Mutating an antibody Fv against a gammaproteobacterial nucleotidyltransferase domain protein

Target sequence: MREPLSVQSVIDELVDLYPIEKLMLFGSRAVGDFDSRSDFDVAVFAPELCRRKFSRLRLDAAESRTLYWVSLVHFESNPPALQERIVSQGVVIYERS

Starting Fv: VH: QVQLVQSGAEVKKPGSSVKVSCKASGGSISKFFLSWVRQAPGQGLEWMGWIGPAAEETNYAQKFQGRVIITADESSNTAYMELNSLKSEDTAVYYCAKRLRGSRDGRRYHRTGAFDIWGQGTMVTVSS VL: DIVLTQTPLSLPVSLGDQASISCRSSQSLLNSNGSNYLHWYLQKPGQSPKLLIYKASNRFSGVPDRFSGSGSGTDFTLKISRVEAEDLGVYFCSQGLDEDSITFGAGTKLELK

Structure prediction before any mutation:
Amino acid sequence: MREPLSVQSVIDELVDLYPIEKLMLFGSRAVGDFDSRSDFDVAVFAPELCRRKFSRLRLDAAESRTLYWVSLVHFESNPPALQERIVSQGVVIYERS
Amino acid sequence: QVQLVQSGAEVKKPGSSVKVSCKASGGSISKFFLSWVRQAPGQGLEWMGWIGPAAEETNYAQKFQGRVIITADESSNTAYMELNSLKSEDTAVYYCAKRLRGSRDGRRYHRTGAFDIWGQGTMVTVSS
Amino acid sequence: DIVLTQTPLSLPVSLGDQASISCRSSQSLLNSNGSNYLHWYLQKPGQSPKLLIYKASNRFSGVPDRFSGSGSGTDFTLKISRVEAEDLGVYFCSQGLDEDSITFGAGTKLELK
Repeated sequence: MREPLSVQSVIDELVDLYPIEKLMLFGSRAVGDFDSRSDFDVAVFAPELCRRKFSRLRLDAAESRTLYWVSLVHFESNPPALQERIVSQGVVIYERS
Repeated sequence: QVQLVQSGAEVKKPGSSVKVSCKASGGSISKFFLSWVRQAPGQGLEWMGWIGPAAEETNYAQKFQGRVIITADESSNTAYMELNSLKSEDTAVYYCAKRLRGSRDGRRYHRTGAFDIWGQGTMVTVSS
Repeated sequence: DIVLTQTPLSLPVSLGDQASISCRSSQSLLNSNGSNYLHWYLQKPGQSPKLLIYKASNRFSGVPDRFSGSGSGTDFTLKISRVEAEDLGVYFCSQGLDEDSITFGAGTKLELK
């Protein structure tokens, strides 16, 4: 799946600024159950980020100009059930090289 | 467009410290990596370290580890480089420089390590 | 540290000449993403360095097309097709492959004969 250009721009900024291991699109956009206004749910795999630093990441994303709502979750700080759902349904959109 | 304006020239004695400022305008220092690079008179360029905006992370060149401290103050949109235990060989022009932002190629990304915007330089002279 | 060796160290030219500057790296600068992380800067007298070329061959915004970069792995070249007076100064190559240990070549002074 290829996200819209304004979402791509947010993703590019985040991976430039933060030590992110991987990003996965999940939720309705990942499984094809969405409309034109559905959120982009993005799981951020960043074991090096504490809660404070992840909150900063969300602020930077919110300050970016985009046509869509991008909901960011910190993979490592979420319950195993959500982690399992993200891995099973999600689509990788970024991996650290 | 981001601009970087540095503090004025300084004359220091050996053993002292210097703190050079780098004020950004046209963009927030929280939105880019900023490096310090120095150039001794008639010499080449020497990278000293960088400060990352979002993680408050710093990384210093091995040569300067333990002597350099790079900080940033978002409220004043200003970065600082402090160099301690000055020696005469620290006489140089000190530049702050903004990293050129990379881009993804498909799923892959690597930071460029290039500097697209430089401050005007701050001459630091260390003499007894 | 990755060592960059520039040749020549001094390059006398006449205006209108073609100029060619070499940079050789002690290690490959080719990333697994297929890009070479070698950059070129010009420092004019009394000025800060200015970025000319990034990732071996990409001209930075506002840089005239008479500047071109080429090469891969360990060997890189900067060419100026027709030297103008504003091109005089010192050219540095720099590597960004190791973003935690950025290094520069010693410089090549482009000067009038």

Numbering is sequential along each chain. Binder residues carry VH or VL, and unprefixed residues are the target's. CDR-H3 initially meets an acidic helix bearing D12, E13 and D16, and the strand from V92 to E95. CDR-H1 and CDR-H2 reach L17, Y18 and a helix bearing K53 and R56. Nothing here is measured in a lab: both the structures and the effects of mutations are computed.

1. Following VH F33->V and VL D100->K, predicted binding is greatly enhanced. The CDR-H1 phenylalanine rests on L17, whereas valine only grazes D16 and L17. VL 100, in CDR-L3, makes no lasting contact either way. VH K31 loses its salt bridge to D60 and VH P53 leaves L17, but VH A55 settles against Y18 and VH E56 against K53. Removing the ring may let CDR-H2 seat better, though the two mutations cannot be separated. Both carry forward.

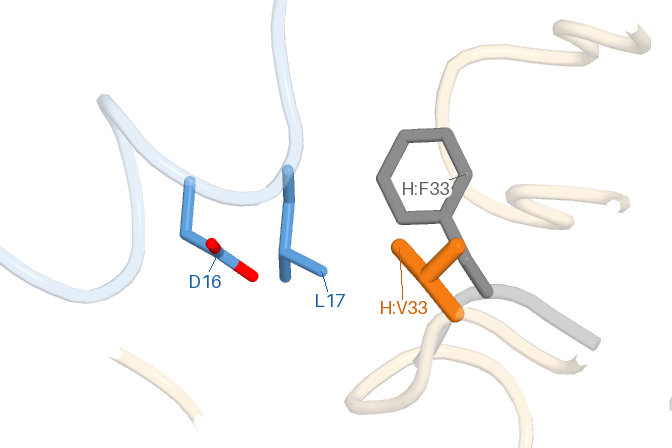
VH F33->V beside D16 and L17, with the old side chain gray, the new one orange and target residues blue. The close-ups each come from a single predicted structure, whose polar contacts are dashed; the description keeps to bonds found in a majority of the models.

2. The model suggests that VH A54->P and VH A55->Y leave affinity far below that of the best design so far. Both CDR-H2 alanines lie against Y18. Proline keeps that contact, but tyrosine finds no stable partner. The ring may be too large for this spot, or proline may constrain the loop. Both are dropped.

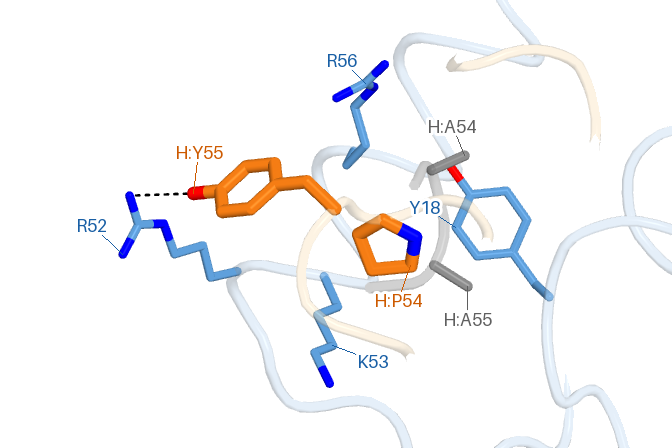
VH A54->P and VH A55->Y near Y18, R52, K53 and R56, with the old binder laid onto the new pose.

3. With VH G106->L, VH R107->K and VH R111->L in CDR-H3, predicted binding worsens sharply, and the model cannot place the Fv reliably. In the parent, VH G106 skims I93, VH R107 pairs its backbone with E95, and VH R111 hydrogen-bonds to the backbone of D16 and Y18. Leucine cannot supply an arginine's side-chain hydrogen bonds, which is one plausible cause. None is kept.

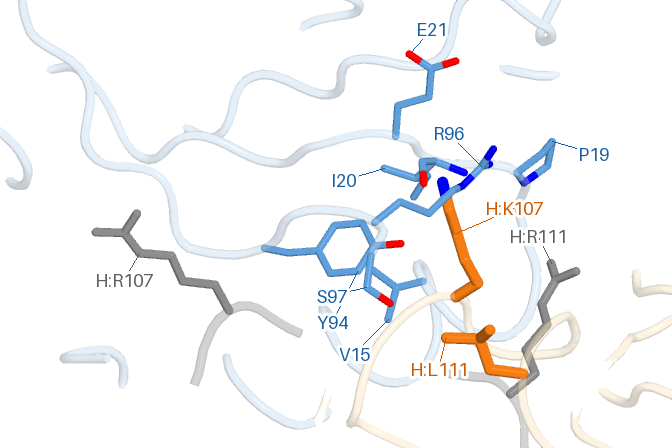
VH R107->K and VH R111->L laid onto the earlier pose, near V15, P19, Y94 and R96.

4. The variant with VH K31->I, VH A54->S and VL N31->Q likely binds much more loosely than the best design so far. Its docking is too uncertain to read new contacts. Isoleucine gives up the CDR-H1 lysine's salt bridge to E13, serine puts a hydroxyl where alanine meets Y18, and glutamine lengthens a CDR-L1 residue that brushes S97. Any could contribute, and all are discarded.

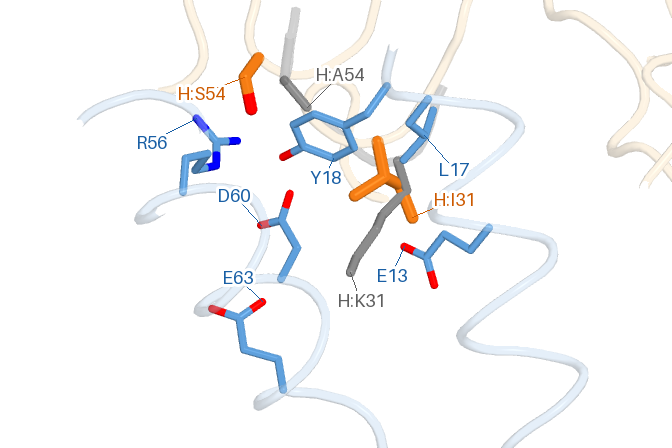
VH K31->I and VH A54->S laid onto the earlier pose, near E13, L17, Y18 and D60.

5. Carrying VH A55->E and VH R107->Q, the Fv falls far short of the best design so far in predicted binding. Glutamate leaves Y18 and only grazes K53, while VH A54 loses Y18 and VH E56 its salt bridge to R52. Glutamine retains neither the arginine's packing on V92 and I93 nor its main-chain bond to E95, suggesting that the loop itself shifts. Neither stays.

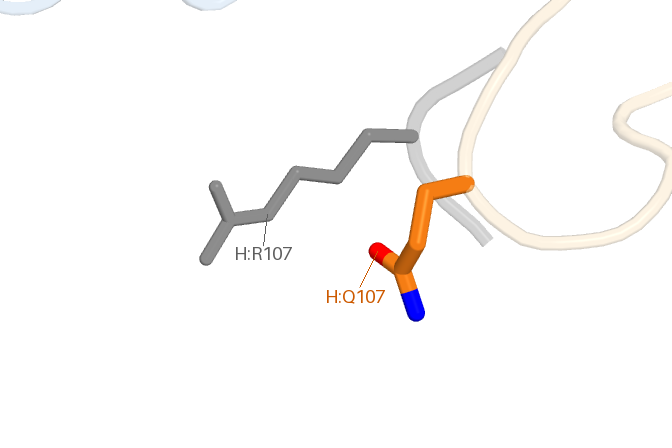
VH R107->Q, with the old binder laid onto the new pose and no target residue close enough to draw.

6. VH T112->D and VL N31->D are expected to lower affinity. VH 112, in CDR-H3, stays clear of the target, and VL D31 actually gains a hydrogen bond to S97. However, VH R104 loses contacts with E3, I11 and D12, and VH E57 approaches the like-charged E48. Extra negative charge may suit this largely acidic site poorly. Both are set aside.

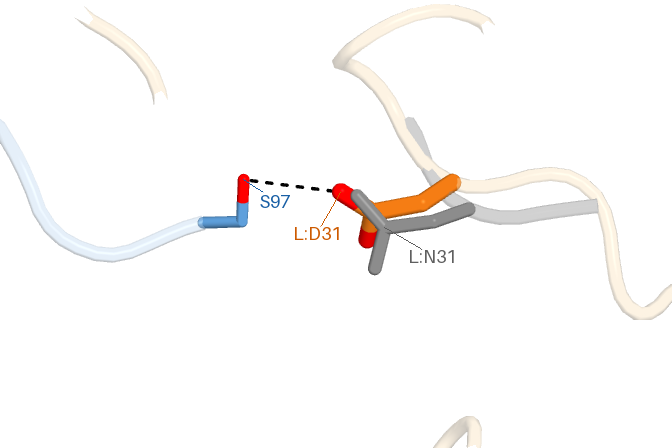
VL N31->D next to S97.

7. After VH S30->E, VH R101->K and VH S103->P, computed binding is greatly reduced, with no dependable docking. The parent's VH R101 lies across E13 and D16, while VH S30 lightly touches L17 and R56, and VH S103 skims D12. Lysine keeps the charge but lacks the flat guanidinium, and proline could distort CDR-H3. The cause is unresolved, and none is retained.

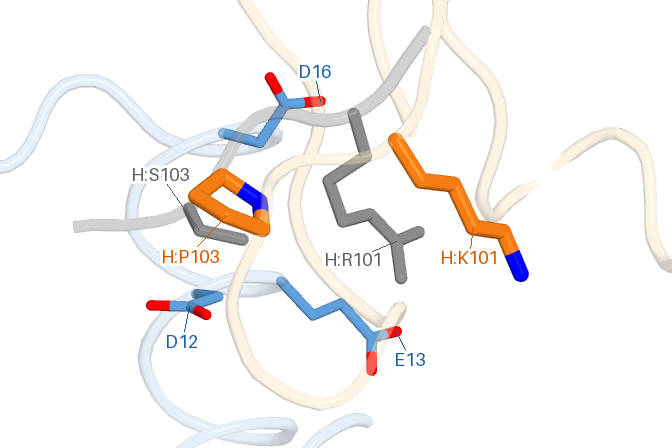
VH R101->K and VH S103->P laid onto the earlier pose, near D12, E13 and D16.

8. The model suggests that VH R104->Q, VH Y109->W and VL N58->D raise affinity. Glutamine gives up salt bridges to E3 and D12 but still rests on Y94. Tryptophan loses the tyrosine's hydrogen bond to D16, keeps V15 and Y94, and adds packing on R96 and main-chain bonds to E95 and S97. VH R101 gains a salt bridge to D16, while VL 58, in CDR-L2, stays off the target. The broader ring plausibly anchors CDR-H3 along the strand, though its effect is not isolated. All three join the best design so far.

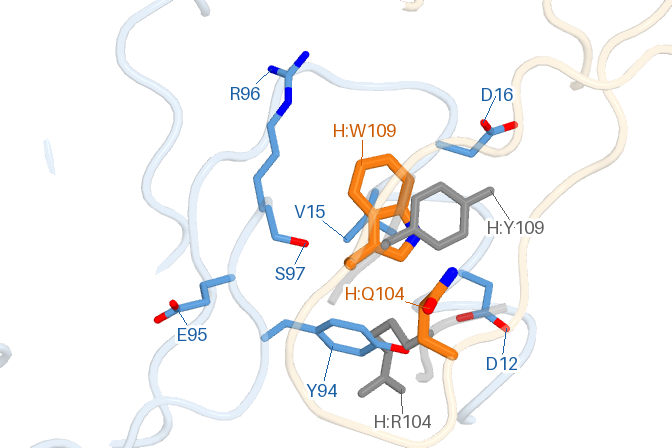
VH Y109->W and VH R104->Q among D12, V15, D16 and Y94 through S97.

9. With VH E57->L, VH R101->K and VH S103->G, predicted binding is much worse. Leucine removes the close approach of like charges at E48 and packs on P19. But where arginine spans D12, E13 and D16 with two salt bridges, lysine merely touches D16. Glycine loses the faint D12 contact, and VH W109 slips off Y94. Positive charge alone seems insufficient at VH 101. All are dropped.

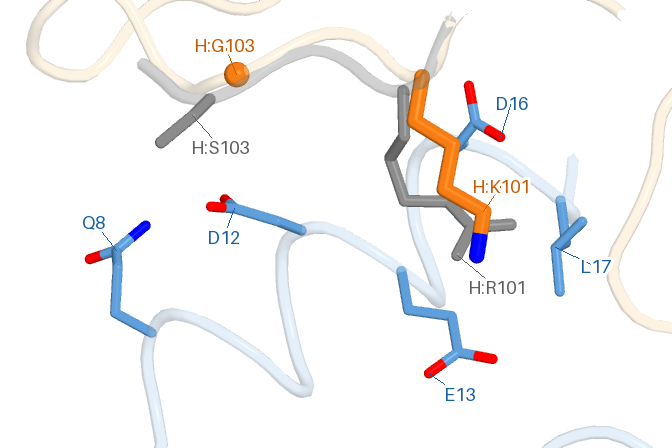
VH R101->K and VH S103->G near Q8, D12, E13, D16 and L17.

10. The variant with VH V33->T and VH G102->F is likely a far looser binder, and its placement is uncertain. Threonine puts a hydroxyl where valine grazes D16 and L17. Phenylalanine adds a large ring where glycine skims D12, and may crowd the helix or restrict CDR-H3. Neither carries forward.

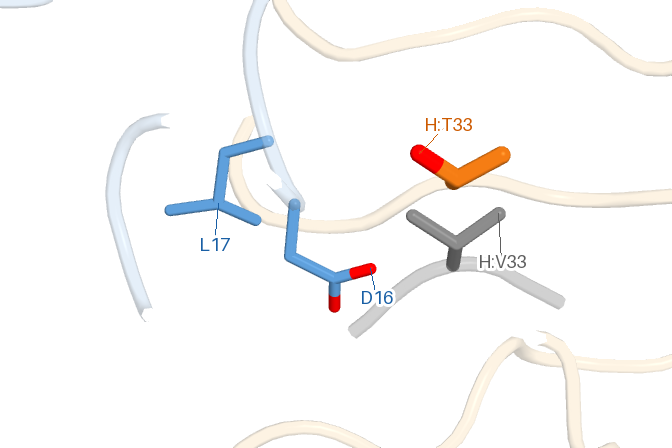
VH V33->T beside D16 and L17.

11. Bearing VH S103->T and VL N31->L, the Fv underperforms the best design so far in modelled binding. Threonine grazes D12 just as serine does. Leucine still touches S97 but cannot make the asparagine's hydrogen bonds to it, and VH R101 loses its E13 salt bridge. The missing polar contacts probably account for some of the decline. The parent stands.

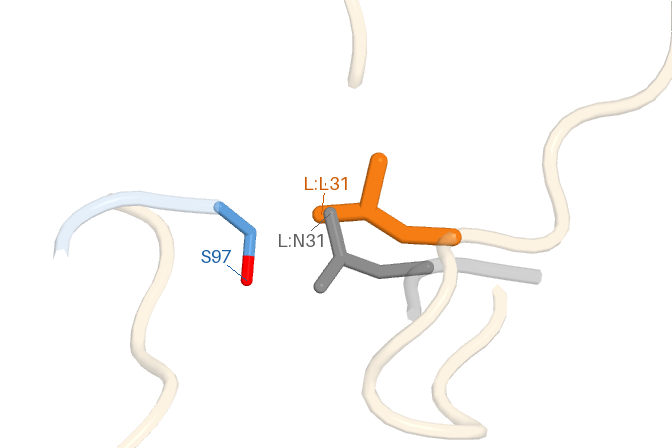
VL N31->L against S97.

12. VH S30->T, VH A55->I and VH E56->F are expected to lower affinity greatly, and no reliable complex emerges. Threonine alters only a marginal contact with L17 and R56. Isoleucine adds bulk where alanine fits against Y18 and bonds through its backbone to K53, and phenylalanine forfeits the salt bridge to R52. The CDR-H2 changes seem the likelier cause. None is kept.

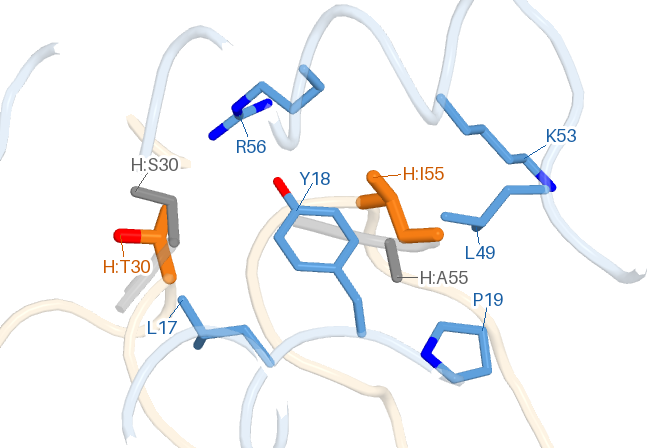
VH A55->I and VH S30->T near L17, Y18, K53 and R56.

13. Following VH R108->G and VH W109->R, predicted binding drops steeply, and the model settles on no convincing pose. The parent's VH R108 lies on E95 and S97, and its tryptophan covers V15, Y94 and R96. Glycine removes one side chain, while the new arginine brings charge to a partly hydrophobic patch beside R96. This probably loosens the grip on the strand, and both are discarded.

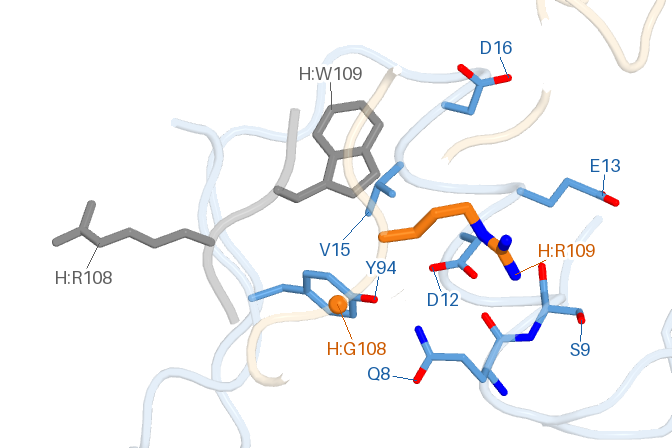
VH W109->R and VH R108->G laid onto the earlier pose, near D12, V15, D16 and Y94.

14. The model puts affinity far lower with VH R101->S, VH R107->K and VL N31->S. VH S101 barely reaches D16 and has no charge for the salt bridges. VH K107 loses the backbone pairing with E95, VL S31 leaves S97, and VH W109 lets go of R96. The hold on both helix and strand appears weakened. None stays.

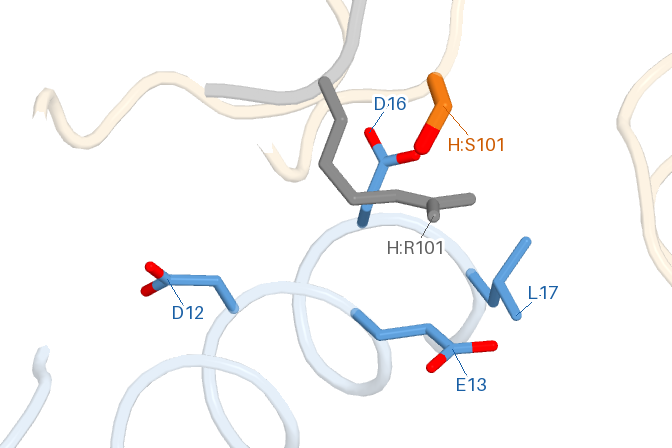
VH R101->S facing D12, E13, D16 and L17.

15. With VH V33->I and VH R107->G, predicted binding worsens. Isoleucine packs more fully on L17, but glycine loses the main-chain bond to E95, and VH W109 and VL N31 each lose a hydrogen bond to S97. Lysine, glutamine and glycine all accompany losses at VH 107, so arginine may help position the loop. Both mutations are dropped.

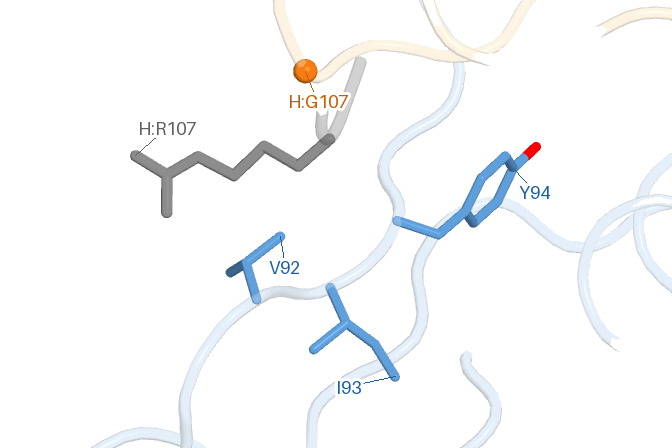
VH R107->G near V92, I93 and Y94.

The best design overall is variant 8, predicted to bind far better than the starting Fv. It carries VH F33->V, VH R104->Q, VH Y109->W, VL N58->D and VL D100->K.

Final sequence: VH: QVQLVQSGAEVKKPGSSVKVSCKASGGSISKFVLSWVRQAPGQGLEWMGWIGPAAEETNYAQKFQGRVIITADESSNTAYMELNSLKSEDTAVYYCAKRLRGSQDGRRWHRTGAFDIWGQGTMVTVSS VL: DIVLTQTPLSLPVSLGDQASISCRSSQSLLNSNGSNYLHWYLQKPGQSPKLLIYKASDRFSGVPDRFSGSGSGTDFTLKISRVEAEDLGVYFCSQGLDEKSITFGAGTKLELK

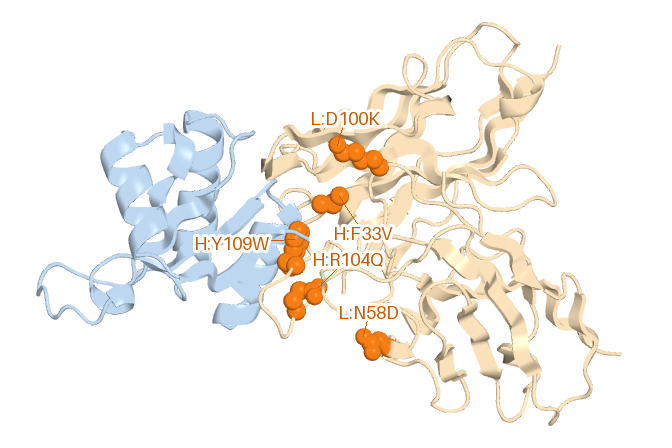
The final complex, with the target pale blue, the binder pale orange and side chains that differ from the start as orange spheres.

The predictions favor a CDR-H3 that holds both the acidic helix and the C-terminal strand. Arginines at VH 99, 101 and 111 engage D16, with VH R101 and VH K31 also pairing with E13. A large aromatic at VH 109 covers V15 and Y94, VH R107 and VH R108 lie along E95, and VL N31 hydrogen-bonds to S97. Around Y18 they favor alanines at VH 54 and 55, with a modest hydrophobic residue at VH 33 near L17. Glutamates at VH 56, VH 74 and VL 99 answer R52, R56 and R96.

They disfavor bulk at VH 55, replacing VH R101 or VH R107 even with lysine, and giving up the hydrogen bonds to S97, although VH 104 can do without its charge. Every variant combines mutations, so these preferences remain inferences about each position.